Student: The target is a TrmH family RNA methyltransferase from Bacteria candidate phyla.

Target sequence: MKSAVLLPDIRSGWNVGSFFRTADSLGIDQIFLSGFTPKPPHKEISKTALDADIFVPWSYFNNSIECATLLKERGYSLVAMELTDDAISLEKFTFPKNACLVMGNEITGVSKEMLELCDSVVFIPMKGGKQSMNVSIAGSLGMWEMVKSVKI

Starting minibinder: RNLELAFLAAFLDDLKEKFEDLKELDDDDDDDDDDDDDLEDGYRNIEDAFAAIEYLFNRDFPSDDPEIREIFSEAAKVFKEAVKYYKKLKKRRR

Folding the sequences together gives this model.
Amino acid sequence: MKSAVLLPDIRSGWNVGSFFRTADSLGIDQIFLSGFTPKPPHKEISKTALDADIFVPWSYFNNSIECATLLKERGYSLVAMELTDDAISLEKFTFPKNACLVMGNEITGVSKEMLELCDSVVFIPMKGGKQSMNVSIAGSLGMWEMVKSVKI
Amino acid sequence: RNLELAFLAAFLDDLKEKFEDLKELDDDDDDDDDDDDDLEDGYRNIEDAFAAIEYLFNRDFPSDDPEIREIFSEAAKVFKEAVKYYKKLKKRRR
């Protein structure tokens, strides 16, 4: 059973570092960074990762779509965190084994091209209707649900 | 000791850190580092951190566990203080 996170085009190294810290805490098997996402070593990542970027395995890919395609070939089921018409509430979704959570850019979200590659789309239900949540915090909830489903 | 309690406690620690980060942004001298976007982002991070705690508390953590109740109670106190702080900060800066 494998659990991974794909971070295409994340702007903030602070958010990336937070992803590393959460992944380390939950035992996520791999982080995949792609596009213009900053990668270790990076000063903003260091401030929030607190050495987790040393402990959590990670890889970088220049092209996010090629990365996602390779992950699907390796047997990952891609689950995007994005509010779309077809998105499933995170609390109702059961992650498959070998899941990869896909997060999006802080402002623009998960690109349409990336969504077309994803096997499922989830969102976090919030009080007051539709809302934007910080990507690293939303990812933490997604990672929690993924680990709960995979590791039981 | 279970993973759920440790995970929830980590979210409380994150909420507290984000509040301290906002205070640090506010405590800097009024120079180029004090723009409204940075302060607003700091506060939104606090809101999001608390929303995540609410999500977890309402879904996966039964309210009858006293340690879980204490974590949520502390998170609510910190968030209430952060809301008051940010309102005063906005008023003081305008």

Tutor: All structures and outcomes here are model predictions, untested by experiment.

Student: What happens with the binder edits Phe11 to Leu, Asp48 to Glu and Tyr55 to Phe?

Tutor: Predicted binding is about unchanged, so the starting design remains the parent. In helix 1, the smaller Leu11 loses target Leu141 and only grazes Ser140. In helix 2, Phe55 lacks the hydroxyl that hydrogen-bonded to target Glu145. Glu48 keeps a hydrogen bond to the target's Asn134 backbone and gains a salt bridge with Lys130. Gains and losses may cancel.

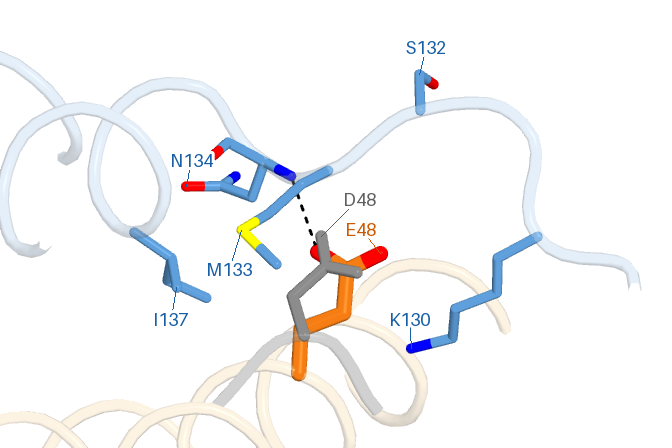
Asp48 to Glu near target Lys130 and Asn134, with the old side chain gray, the new one orange and target residues blue. Only one of the repeated predictions is pictured each time, with dashes for its possible hydrogen bonds; the text counts only contacts that most of the models share.

Student: And Phe11 to Tyr, Tyr55 to Phe and Arg59 to Met?

Tutor: They underperform in silico, with no reliable placement on the target. Met59 cannot reproduce arginine's salt bridge with target Glu145, and Phe55 cannot hydrogen-bond to it. Losing both may matter, though Tyr11 also brings a hydroxyl toward target Leu141.

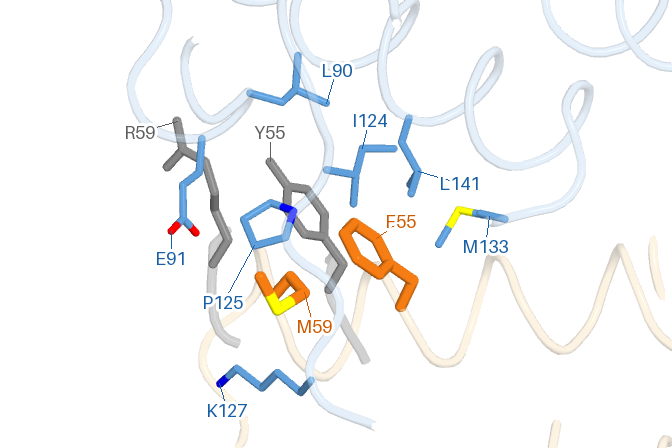
Tyr55 to Phe and Arg59 to Met near target Glu91, Ile124 and Leu141.

Student: What about Asp48 to Asn, Ala52 to Ile and Arg59 to Lys?

Tutor: Predicted binding is weaker, and the binder's position becomes uncertain. Ala52, in helix 2, rests against target Leu141, where isoleucine may not fit. Asn48 removes a charge beside target Asn134, while Lys59 stays positive. Their effects cannot be separated.

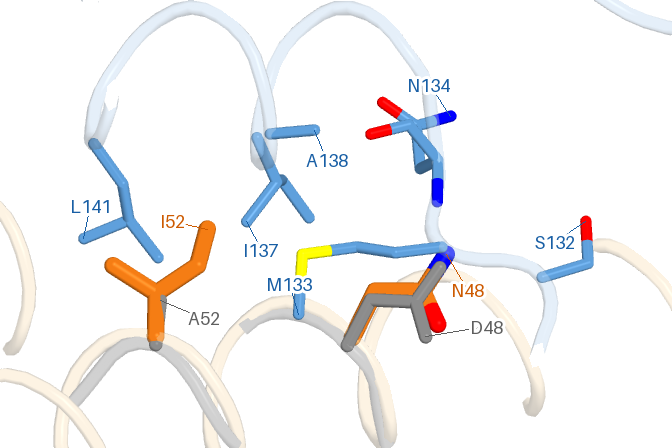
Asp48 to Asn and Ala52 to Ile, overlaid on the parent's pose near target Asn134, Ile137 and Leu141.

Student: Glu4 to Asp, Glu17 to Met and Ala52 to Leu?

Tutor: These are predicted to destabilize the complex, and no clear arrangement emerges. In helix 1, Glu4 lay against target Trp144, and Glu17 formed a salt bridge with target Arg21 that methionine cannot make. Position 52 again grows, so crowding is another possibility.

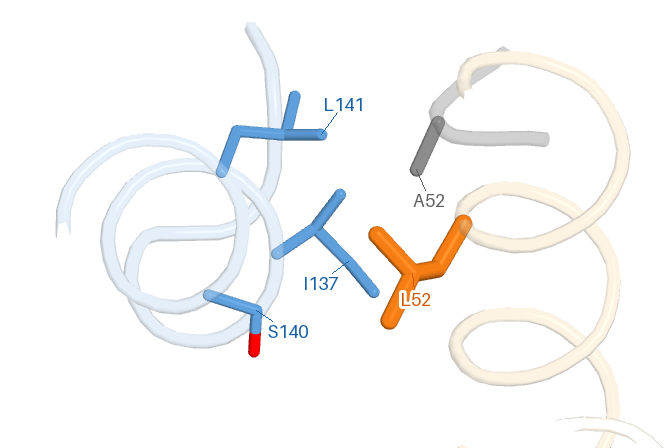
Ala52 to Leu near target Ile137, Ser140 and Leu141.

Student: How does Asp14 to Thr fare?

Tutor: It outperforms the parent in silico and takes its place. Neither side chain at this helix 1 position touches the target consistently, so the contacts do not explain the gain.

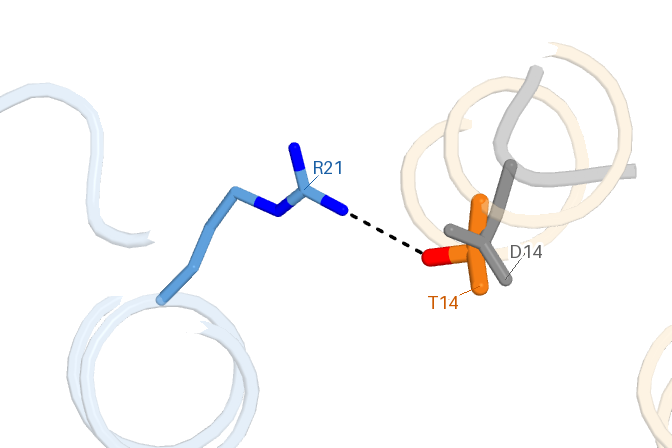
Asp14 to Thr near target Arg21.

Student: With Thr14 in place, what does Glu47 to Ile do?

Tutor: It is predicted to impair binding, leaving the docking uncertain. In the parent, Glu47 on helix 2 forms a salt bridge with target Lys130. Isoleucine offers no charge, which suggests that this pairing helps position the binder.

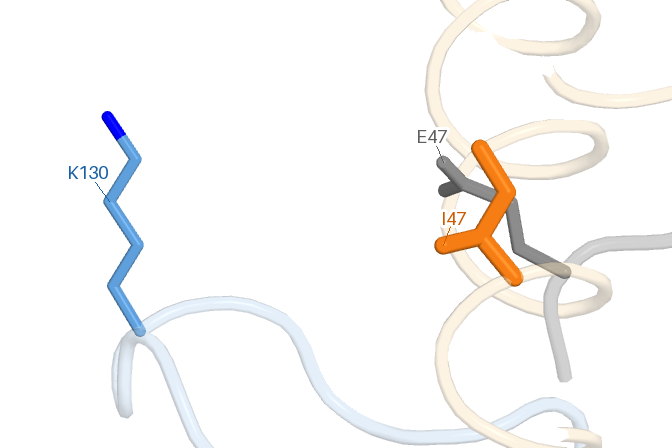
Glu47 to Ile near target Lys130.

Student: And Ala10 to Tyr?

Tutor: The score is about level, so the parent stays. Ala10, in helix 1, made no lasting contact, whereas tyrosine reaches target Arg21. There appears to be room here, but this added contact brings no clear benefit.

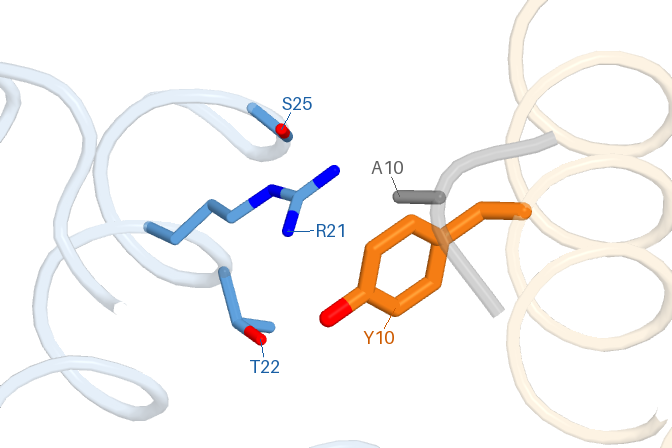
Ala10 to Tyr near target Arg21, Thr22 and Ser25.

Student: What about Asp48 to Thr?

Tutor: Predicted binding is much weaker, with no dependable pose. Asp48 paired with target Lys130, lay against Met133 and Asn134, and hydrogen-bonded to the Asn134 backbone. Neutral, branched threonine probably cannot serve this site. Glutamate kept the salt bridge and hydrogen bond, pointing to a preference for a carboxylate.

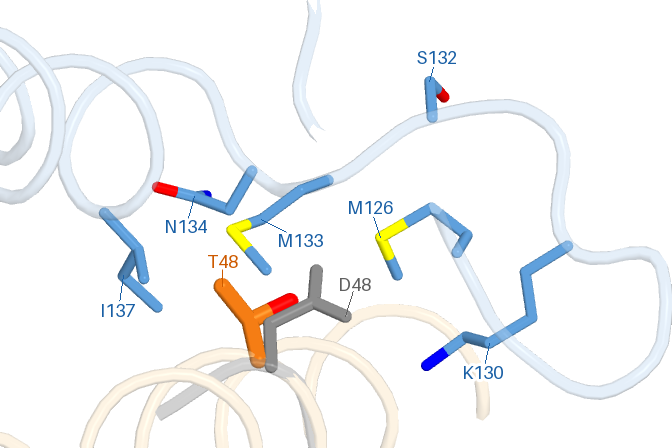
Asp48 to Thr, overlaid on the parent's pose near target Lys130, Met133 and Asn134.

Student: Leu56 to Met?

Tutor: It performs much like the parent in silico and is not kept. Both side chains reach from helix 2 to target Leu141 and Trp144, so this hydrophobic patch seems to accept either.

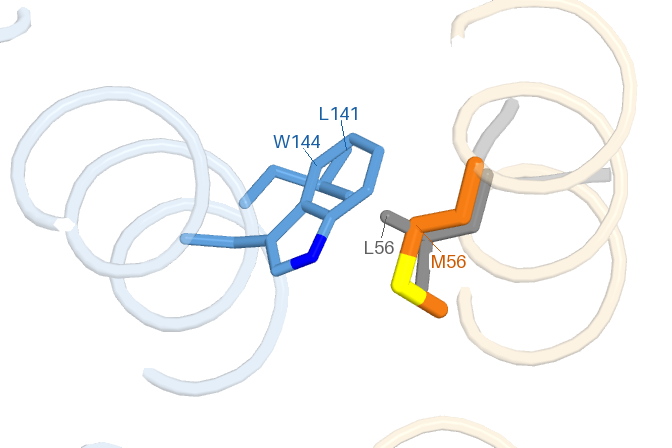
Leu56 to Met beside target Leu141 and Trp144.

Student: How about Phe7 to Val, Ala52 to Phe and Asp60 to Trp?

Tutor: That variant is far inferior by the score and cannot be placed reliably. Valine removes the helix 1 ring that covered target Leu26 and Trp144. Phe52 adds bulk against target Leu141, and Trp60, at the end of helix 2, gives up a salt bridge with target Lys148. Any of these could contribute.

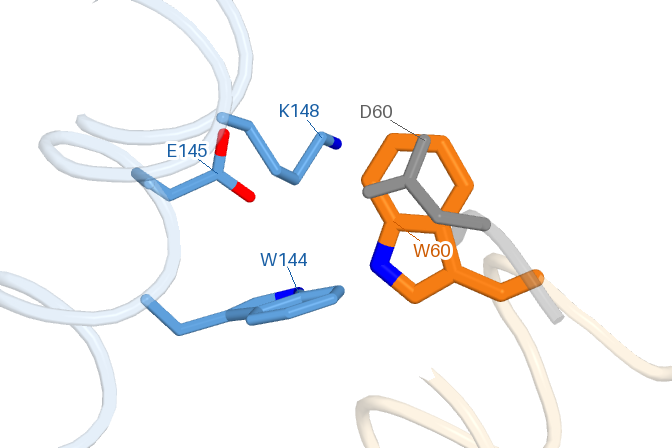
Asp60 to Trp near target Trp144, Glu145 and Lys148.

Student: What does Leu3 to Pro do?

Tutor: Predicted binding hardly moves, and the parent stays. Leu3 only brushed target Ser25 and Leu26, and proline makes no sustained contact. Proline usually disrupts helices, but may be tolerated so near the start of helix 1.

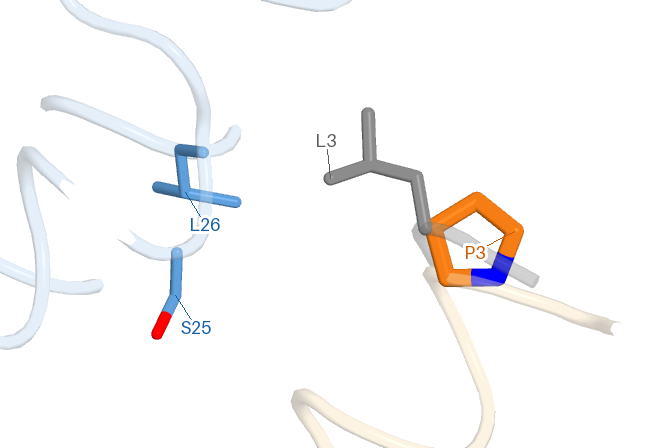
Leu3 to Pro near target Ser25 and Leu26.

Student: And Phe11 to Trp, Tyr55 to Gln and Leu56 to Phe?

Tutor: They are predicted to destabilize the complex severely, leaving its geometry unresolved. All three original residues touched target Leu141. Two grow, possibly crowding it, while Gln55 loses the ring that also lay against target Glu91 and Glu145.

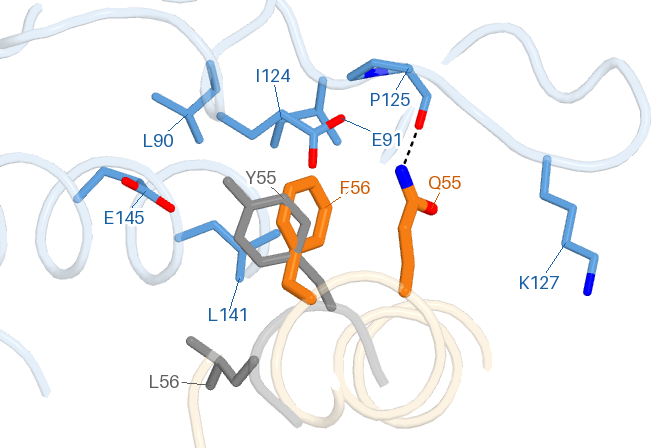
Tyr55 to Gln and Leu56 to Phe near target Glu91, Leu141 and Glu145.

Student: What about Ala10 to Leu, Phe11 to Leu and Arg59 to Lys?

Tutor: Predicted binding is stronger, and all three enter the parent. Leu10 gains contact with target Arg21 and Thr22, while Leu11 merely skims Ser140. Lys59 keeps the salt bridge to target Glu145 but loses a hydrogen bond to the Glu91 backbone. Binder Glu54 also pairs with target Lys127. The new packing may help, though no edit is isolated.

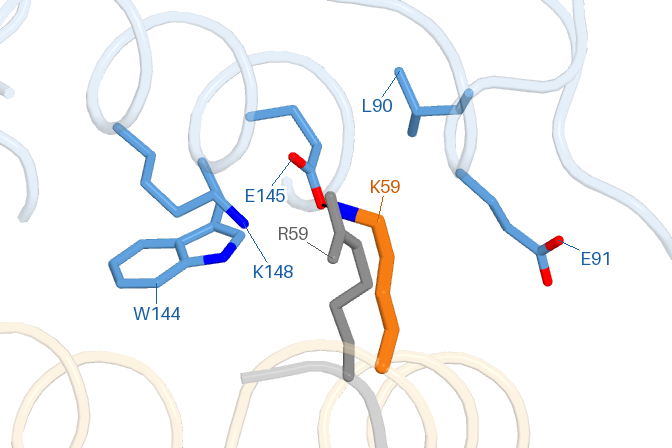
Arg59 to Lys near target Glu91, Glu145 and Lys148.

Student: Leu3 to His, Phe7 to Trp and Asp60 to Met?

Tutor: These greatly underperform in silico. The binder shifts: His3 and Trp7 still touch target Trp144 but lose Leu26, and Leu10 leaves target Arg21 and Thr22. Met60 meets target Glu91, giving up aspartate's hydrogen bond to Trp144 and salt bridge with Lys148. The larger ring or the lost charge might drive the shift.

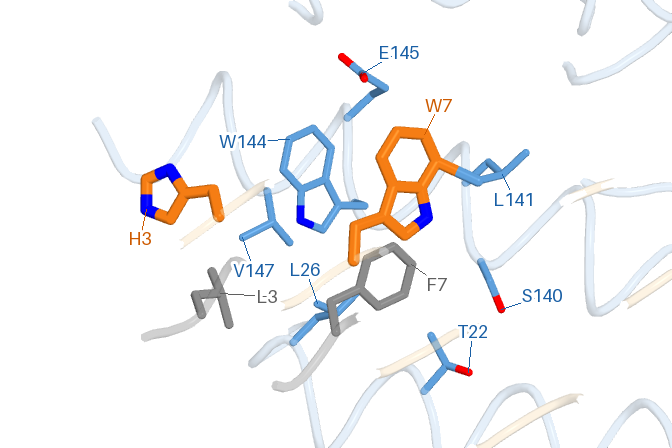
Phe7 to Trp and Leu3 to His near target Leu26, Leu141 and Trp144.

Student: How do Glu4 to Ala, Phe7 to Leu and Glu74 to Ala fare?

Tutor: They are predicted to impair binding. Ala4 and Leu7 still touch target Trp144, but Leu7 misses Leu26 and Ser140, and binder Leu3 loses Trp144. Position 74, in helix 3, makes no regular contact either way. Reduced packing from helix 1 is a plausible cause.

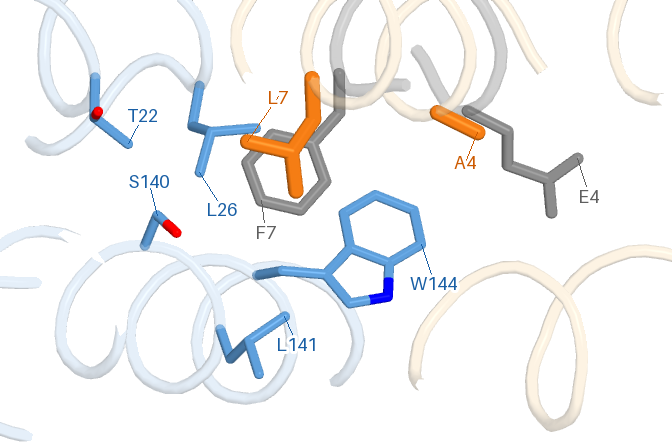
Phe7 to Leu and Glu4 to Ala near target Leu26, Ser140 and Trp144.

Student: And Ala6 to Lys, Leu56 to Val and Asp60 to Glu?

Tutor: This variant is superior by the score and becomes the parent. Lys6, in helix 1, just reaches target Ser25. Val56 keeps target Trp144 but loses Leu141, and Glu60 only grazes Trp144 and Lys148, without aspartate's bonds. Meanwhile, binder Phe7 gains target Leu141 and Tyr55 gains Trp144. Smaller valine may let these rings settle closer, but other contacts disappear, so the cause is uncertain.

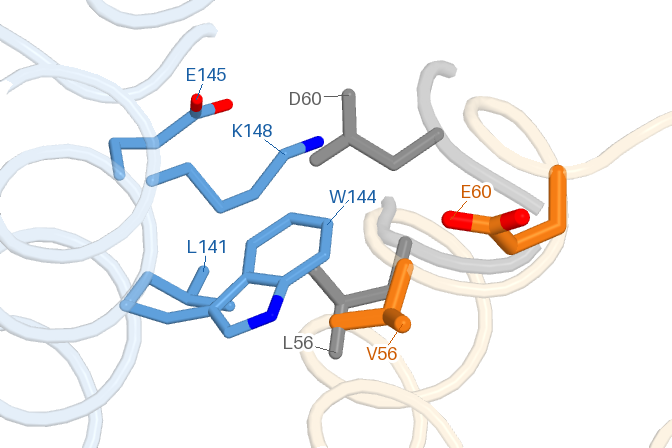
Asp60 to Glu and Leu56 to Val near target Leu141, Trp144 and Lys148.

Student: Which design is best overall?

Tutor: That one, carrying Lys6, Leu10, Leu11, Thr14, Val56, Lys59 and Glu60. Its predicted binding is much stronger than the starting design's, and its interface is modelled with confidence.

Final sequence: RNLELKFLALLLDTLKEKFEDLKELDDDDDDDDDDDDDLEDGYRNIEDAFAAIEYVFNKEFPSDDPEIREIFSEAAKVFKEAVKYYKKLKKRRR

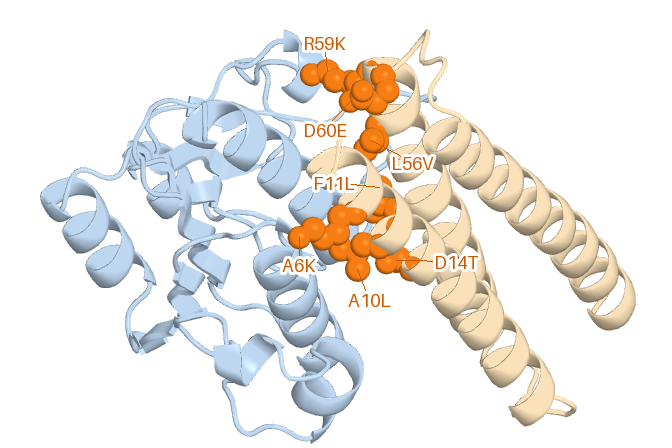
The final complex, with the target pale blue, the binder pale orange and side chains differing from the start as orange spheres.

Student: What does this target want from a binder?

Tutor: The predictions favor hydrophobic coverage of target Leu26, Leu141 and Trp144, supplied by binder Leu3, Phe7, Ala52, Tyr55 and Val56, with Leu10 extending to target Arg21 and Thr22. Around that core, they favor complementary polar groups: an acid at binder 48 for the target's Asn134 backbone, Glu47 near target Lys130, Asp13 and Glu17 for target Arg21, and Tyr55's hydroxyl plus a positive residue at 59 for target Glu145. Binder Asn45 adds a hydrogen bond to target Asn134.

The clearest things to avoid are the uncharged replacements tried alone at binder 47 and 48. The predictions also argue against enlarging Ala52, replacing Phe7, or putting tyrosine or tryptophan at 11 or a large hydrophobic residue at 60, though that evidence comes only from combined edits.